Biochemist: The target is a DUF1292 domain-containing protein from Bacillaceae.

Target sequence: MEKVKVGEIFTLIGEDDQEQDIEVLATLTLEGNDYAAVAFADDVREQSQEDMDIFFLKVDSEGDLTGIDDDNEFAKVSTAFSENMG

Starting minibinder sequence: SRRLSKKEIIDFAYMVMEAVIFMIELSLKKEGDPDVDKAVAFAKKILDMMIKGASKEDVLKALKELEKNFNVPKKYIEKARMAIDFQDKALSSN

Computed backbone of the complex, before any changes:
Amino acid sequence: MEKVKVGEIFTLIGEDDQEQDIEVLATLTLEGNDYAAVAFADDVREQSQEDMDIFFLKVDSEGDLTGIDDDNEFAKVSTAFSENMG
Amino acid sequence: SRRLSKKEIIDFAYMVMEAVIFMIELSLKKEGDPDVDKAVAFAKKILDMMIKGASKEDVLKALKELEKNFNVPKKYIEKARMAIDFQDKALSSN
Repeated sequence: MEKVKVGEIFTLIGEDDQEQDIEVLATLTLEGNDYAAVAFADDVREQSQEDMDIFFLKVDSEGDLTGIDDDNEFAKVSTAFSENMG
Repeated sequence: SRRLSKKEIIDFAYMVMEAVIFMIELSLKKEGDPDVDKAVAFAKKILDMMIKGASKEDVLKALKELEKNFNVPKKYIEKARMAIDFQDKALSSN
């Protein structure tokens, strides 16, 4: 069951109660786990290819975004996204 | 779209710091900086402080020391500061 979709926006609250959006750029399933590659929506809207930071998150069974704490898991996810995103 | 939960924001803050540490390593290696390993170890210490619940004041002091003592590009210092702020806001949410 797909919990997170490409193009989906998640909002977090930053300094001075300013809202900051992150956008899902890609998803993949690896070894039975779901992952998302995200970036700050402002960076995506500027269409800058230079210094656009991409972060990898794990999607749990409830559709919540969580960190990838294991270094080996992170490396596998990072490599998989590199190969699938070009 | 939806708002991230407090837990999700904190986990995202840790992920930003991990990405910053990686980018510091790549940047300093590209420049041939002899202190890359020390800078990375210090940045990892900052993340450990965040995870273990060190005060924002102590974490920011450590960030200032990273900036002062190593040739870390300002953009990565700024991104680390953003991560610290995300965690702090989530922990002090109304």

Structural biologist: Every structure and outcome here is a computed prediction, plausible but unconfirmed by measurement.

Biochemist: With the starting design as the reference, how does the trial of binder Lys89 to Phe fare?

Structural biologist: The calculation disfavors it. Lys89, in helix 4, only grazes target Ile13 and Gly14. The variant cannot be placed reliably on the target, and those slight contacts don't explain why.

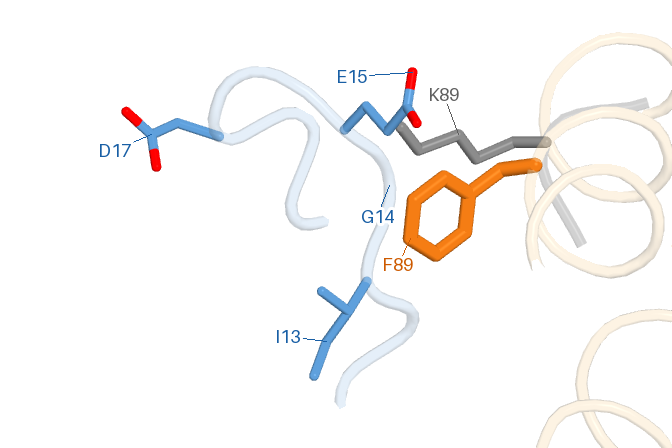
Lys89 to Phe, with the old side chain gray, the new one orange, and target Ile13, Gly14, Glu15 and Asp17 blue. Throughout, dashed lines are the polar contacts of just the one model drawn; the discussion ignores those that don't recur across predictions.

Biochemist: What about binder Phe12 to Pro?

Structural biologist: It is disfavored. From helix 1, Phe12 reaches into a hydrophobic patch formed by target Leu12, Ile22, Phe40, Phe55 and Leu57. Proline leaves the binding arrangement uncertain, probably because it removes the aromatic ring, and it may also distort the helix.

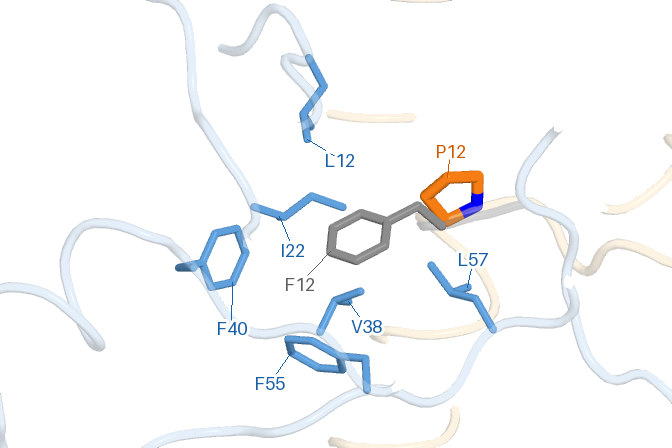
Phe12 to Pro, overlaid on the reference pose, with target Leu12, Ile22, Phe40, Phe55 and Leu57.

Biochemist: And binder Arg3 to Ser together with Lys75 to Arg?

Structural biologist: The pair is disfavored. Arg3, in the opening loop, lies against target Ile13 and forms a salt bridge with target Glu19, while Lys75 in helix 4 pairs with target Asp51. No dependable complex emerges, and neither edit can be blamed alone.

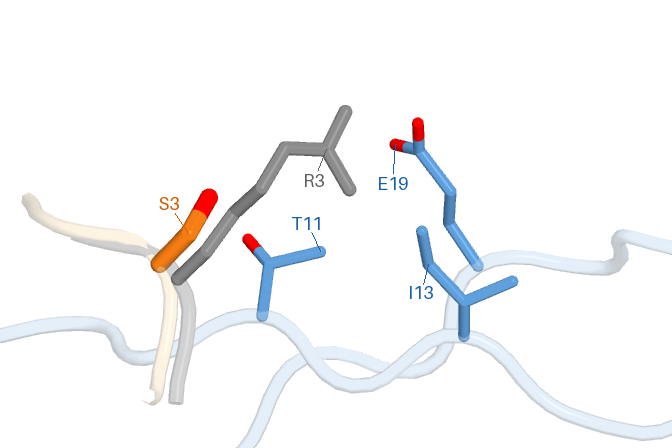
Arg3 to Ser, with target Thr11, Ile13 and Glu19.

Biochemist: What happens with binder Phe12 to Gly plus Lys79 to Asn?

Structural biologist: The calculation disfavors this too. Glycine gives up the ring that covers the hydrophobic patch, and asparagine removes the charge that links helix 4 to target Asp53. Either loss could account for the variant's uncertain placement.

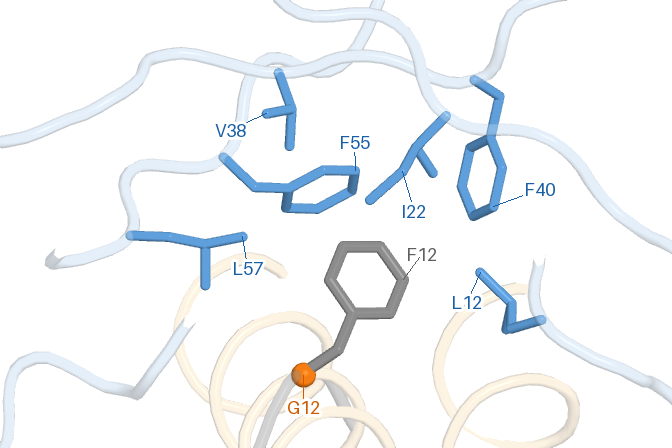
Phe12 to Gly, overlaid on the reference pose, with target Leu12, Ile22, Phe40, Phe55 and Leu57.

Biochemist: How about binder Ala19 to Phe?

Structural biologist: It is favored and becomes the reference. Ala19, in helix 1, touches only target Phe55, whereas phenylalanine also reaches target Asp53. The larger side chain probably buries more surface beside the target's aromatic ring. Elsewhere, binder Asp85 comes against target Glu15.

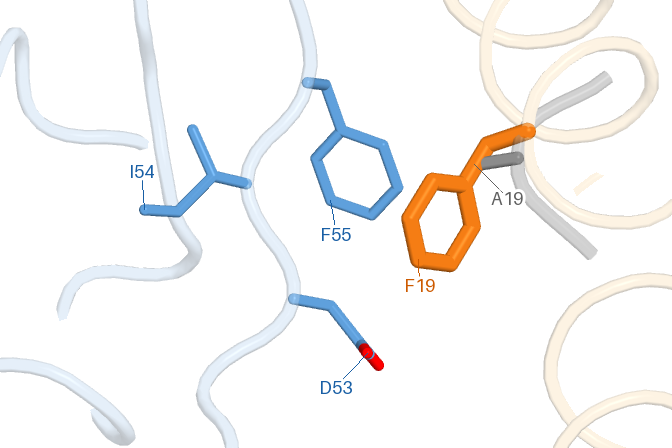
Ala19 to Phe, with target Asp53, Ile54 and Phe55.

Biochemist: What does binder Glu8 to Met do?

Structural biologist: It is strongly disfavored. Glu8, in helix 1, sits against target Asp64 despite their like charges, and hydrogen-bonds to the backbone of target Leu65. Methionine removes the repulsion, yet yields no trustworthy pose. That suggests the polar contact is worth more than the repulsion costs.

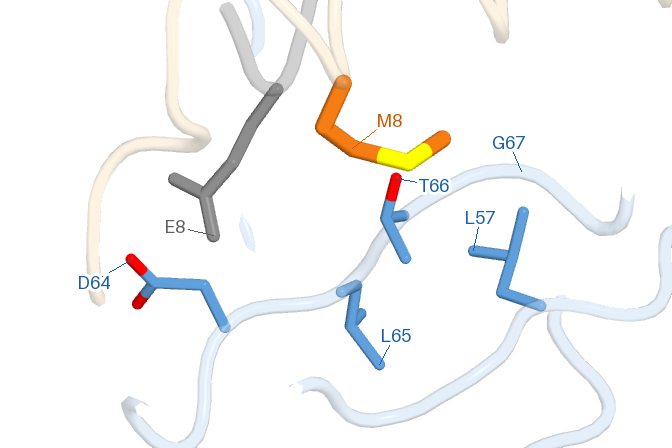
Glu8 to Met, with target Leu57, Asp64, Leu65, Thr66 and Gly67.

Biochemist: And binder Phe86 to Ser?

Structural biologist: The calculation disfavors it heavily. Phe86, in helix 4, rests against target Leu12, Gly14, Gln20 and Phe40. With serine the docking becomes uncertain, presumably because a small polar group cannot cover that surface.

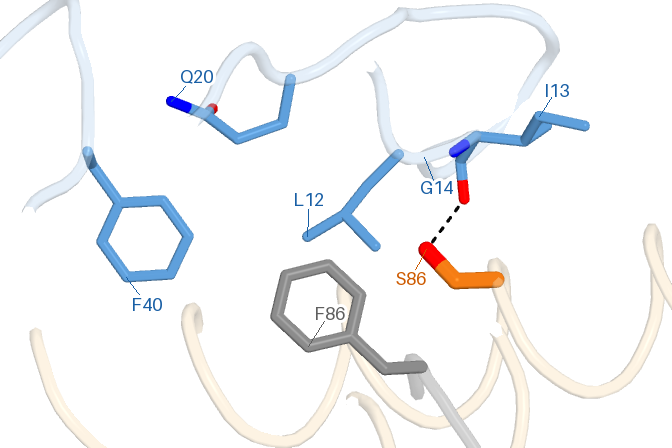
Phe86 to Ser, with target Leu12, Gly14, Gln20 and Phe40.

Biochemist: What comes of binder Arg81 to His?

Structural biologist: It is about neutral, so the reference stands. Neither side chain at this helix 4 position keeps a consistent contact with the target, which fits the result.

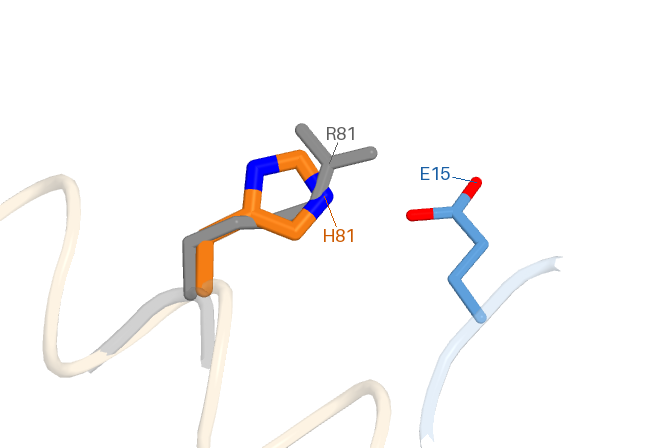
Arg81 to His, with target Glu15.

Biochemist: How does binder Met15 to Ala fare?

Structural biologist: It is strongly favored and is carried forward. Met15, in helix 1, contacts target Phe56, Leu57 and Phe74, and alanine retains only Leu57. However, binder Glu8 now nestles against target Leu65, binder Glu18 meets target Phe74, and binder Lys44 forms a salt bridge with target Asp71. Binder Phe12 loses target Leu57, and binder Lys79 loses its packing against target Asp53. My inference is that methionine's bulk keeps the helix from seating well.

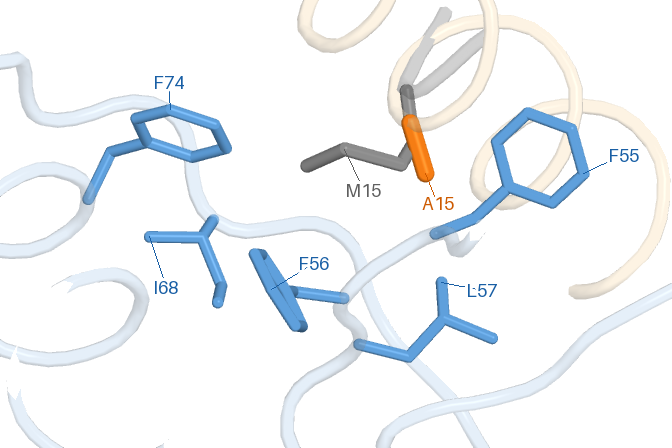
Met15 to Ala, with target Phe55, Phe56, Leu57, Ile68 and Phe74.

Biochemist: What about binder Phe86 to His?

Structural biologist: That edit is disfavored. Histidine hydrogen-bonds to target Gln20 but gives up the packing against target Leu12, Gly14, Gln20 and Phe40. Taken with serine, it suggests that this site prefers a large hydrophobic side chain, and that a polar ring is a poor substitute.

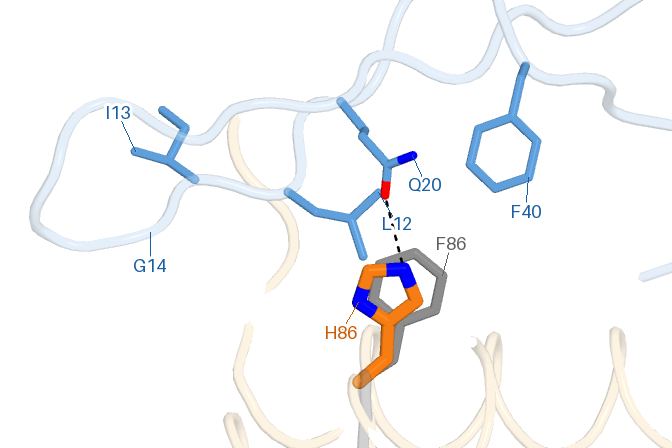
Phe86 to His, with target Leu12, Gly14, Gln20 and Phe40.

Biochemist: And binder Phe12 to Glu?

Structural biologist: It is disfavored by a wide margin. The ring's contacts with target Leu12, Ile22, Phe40 and Phe55 give way to an unresolved arrangement. Burying a carboxylate among those nonpolar residues would strip away its water with little in return, a likely reason.

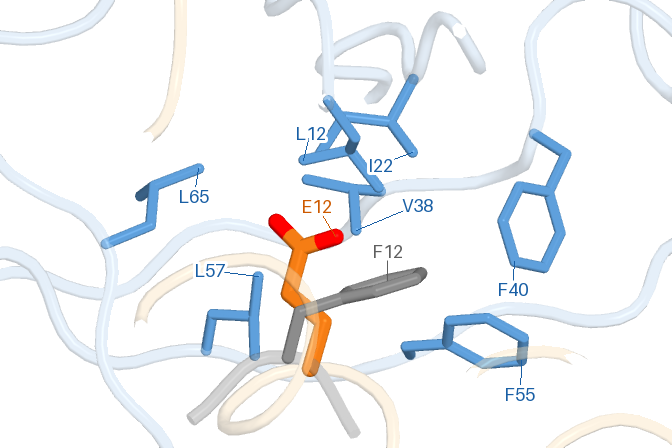
Phe12 to Glu, with target Leu12, Ile22, Phe40 and Phe55.

Biochemist: What happens with binder Asp11 to Gln and Glu18 to Arg?

Structural biologist: The calculation favors the pair, and both helix 1 edits join the reference. Asp11 touches target Thr66 and Gly67; glutamine keeps the former contact and hydrogen-bonds to the latter's backbone. Glu18 lies near the like charge of target Asp71, whereas arginine forms a salt bridge with it. Arginine also stays against target Phe74 and lies along target Ile68 and Asp69, hydrogen-bonding to their backbones. Better charge matching with this acidic stretch plausibly helps, but the credit cannot be divided.

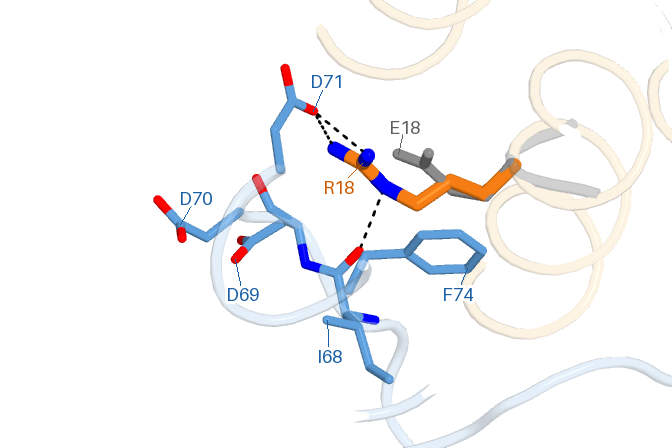
Glu18 to Arg, with target Ile68, Asp69, Asp71 and Phe74.

Biochemist: How about binder Ile9 to Val with Phe12 to Trp?

Structural biologist: Together they are disfavored. Valine preserves Ile9's contact from helix 1 to target Leu12. Tryptophan gains target Val38 and Leu57 but loses target Leu12, while binder Arg18 loses its salt bridge to target Asp71 and its hydrogen bond to target Asp69. The larger ring may shift the helix, though valine could contribute.

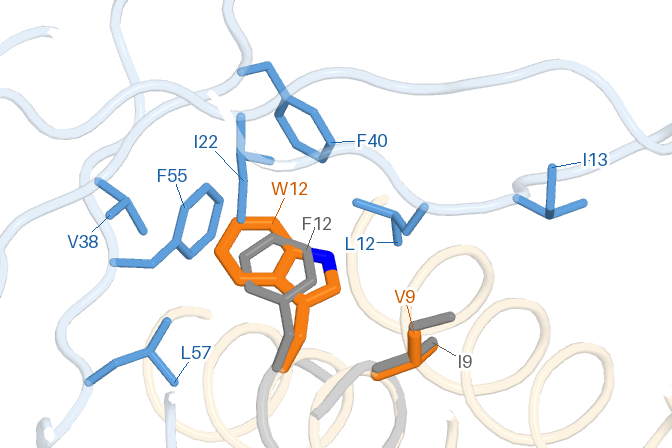
Phe12 to Trp and Ile9 to Val, with target Leu12, Ile22, Val38, Phe40, Phe55 and Leu57.

Biochemist: And binder Arg3 to Phe with Arg18 to His?

Structural biologist: The calculation has no real preference, so neither is kept. Arg3 by now just brushes target Thr11, while phenylalanine lies against target Thr11, Ile13 and Glu19. His18 keeps the contact with target Phe74 and the hydrogen bond to target Ile68, but loses arginine's other interactions. A gain and a loss may be cancelling.

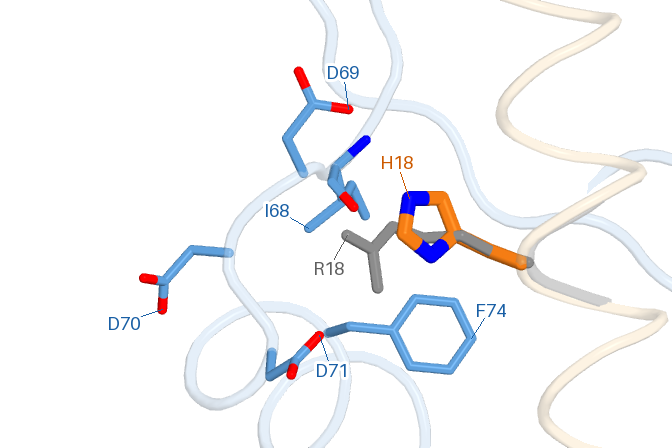
Arg18 to His, with target Ile68, Asp69, Asp71 and Phe74.

Biochemist: What does binder Ile9 to Asn do?

Structural biologist: It comes out about level, and Ile9 stays. Asparagine still touches target Leu12 and adds contact with target Ile13, including a hydrogen bond to its backbone. Meanwhile binder Asp85 parts from target Glu15, and binder Phe86 from target Gly14. The position seems to tolerate a polar group that finds a partner.

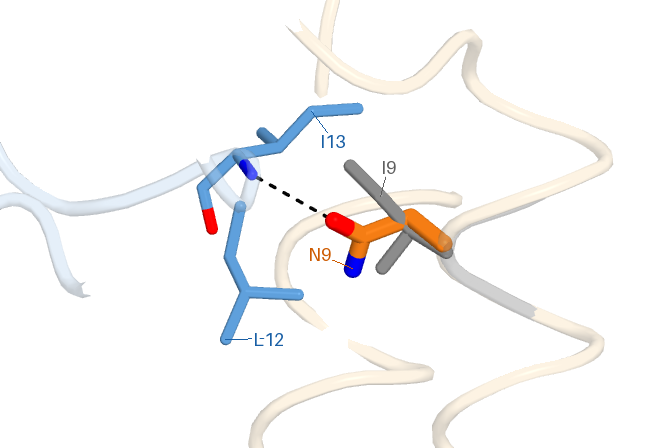
Ile9 to Asn, with target Leu12 and Ile13.

Biochemist: What about binder Lys89 to Tyr?

Structural biologist: It is neither favored nor disfavored, and is not adopted. In this reference Lys89 forms a salt bridge with target Asp17. Tyrosine substitutes a hydrogen bond and spreads over target Ile13, Gly14 and Glu15, apparently an even trade. Its hydroxyl might explain why it is tolerated where phenylalanine is not, but the references differ.

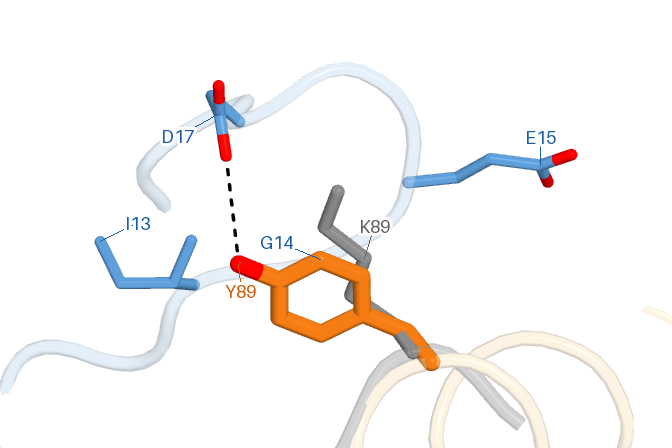
Lys89 to Tyr, with target Ile13, Gly14, Glu15 and Asp17.

Biochemist: How do binder Glu8 to Asn and Arg18 to His fare together?

Structural biologist: The calculation disfavors them. Asn8 keeps the hydrogen bond to target Leu65 but no longer rests against it or target Asp64. His18 still contacts target Ile68, Asp69 and Phe74, without the salt bridge to target Asp71. Either loss may matter, and once more, relieving the repulsion at binder position 8 brings no net gain.

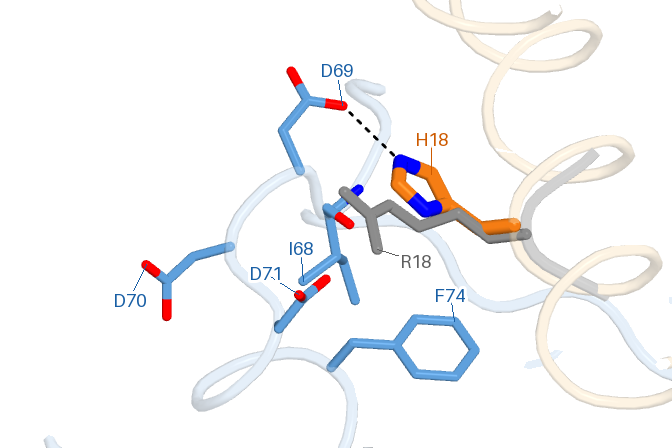
Arg18 to His, with target Ile68, Asp69, Asp71 and Phe74.

Biochemist: And binder Ser1 to Phe?

Structural biologist: It is disfavored. At the tip of the opening loop, both residues touch target Ile9, so the contacts offer no explanation.

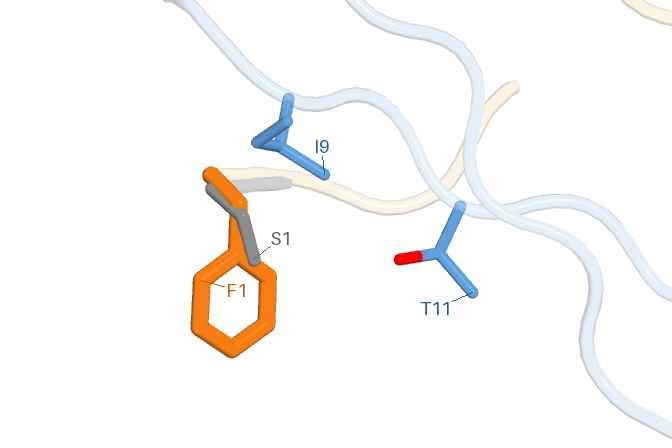
Ser1 to Phe, with target Ile9 and Thr11.

Biochemist: Which design is best overall?

Structural biologist: The one carrying Asp11 to Gln, Met15 to Ala, Glu18 to Arg and Ala19 to Phe. It is strongly favored over the start, and its interface is predicted with confidence.

Its sequence: SRRLSKKEIIQFAYAVMRFVIFMIELSLKKEGDPDVDKAVAFAKKILDMMIKGASKEDVLKALKELEKNFNVPKKYIEKARMAIDFQDKALSSN

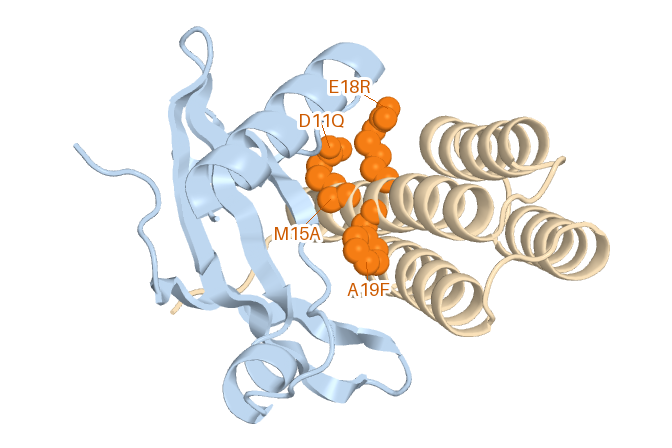
The whole final complex, with the target pale blue, the binder pale orange, and side chains that differ from the start as orange spheres.

Biochemist: So what does this target want from a binder?

Structural biologist: The predictions favor a hydrophobic center, with phenylalanines at binder positions 12, 19 and 86 covering target Leu12, Ile22, Phe40 and Phe55, and a small alanine at binder position 15. Beside it, binder Arg2 and Leu4 make backbone hydrogen bonds with the target strand carrying Ile9 and Thr11.

Around that center, they favor binder Glu8 reaching the backbone of target Leu65, and binder Gln11 and Arg18, taken together, bonding to the backbone from target Gly67 to Asp69. Binder Arg18, Lys44, Lys79 and Lys89 supply positive charge opposite the target's aspartates. Binder positions 9 and 81 show some latitude.

On the binder, they argue against proline or glutamate at 12, polar replacements at 86, methionine at 8 or 15, and phenylalanine at 1 or 89. Glycine and tryptophan at 12 are suspect too, though each is seen only alongside another edit.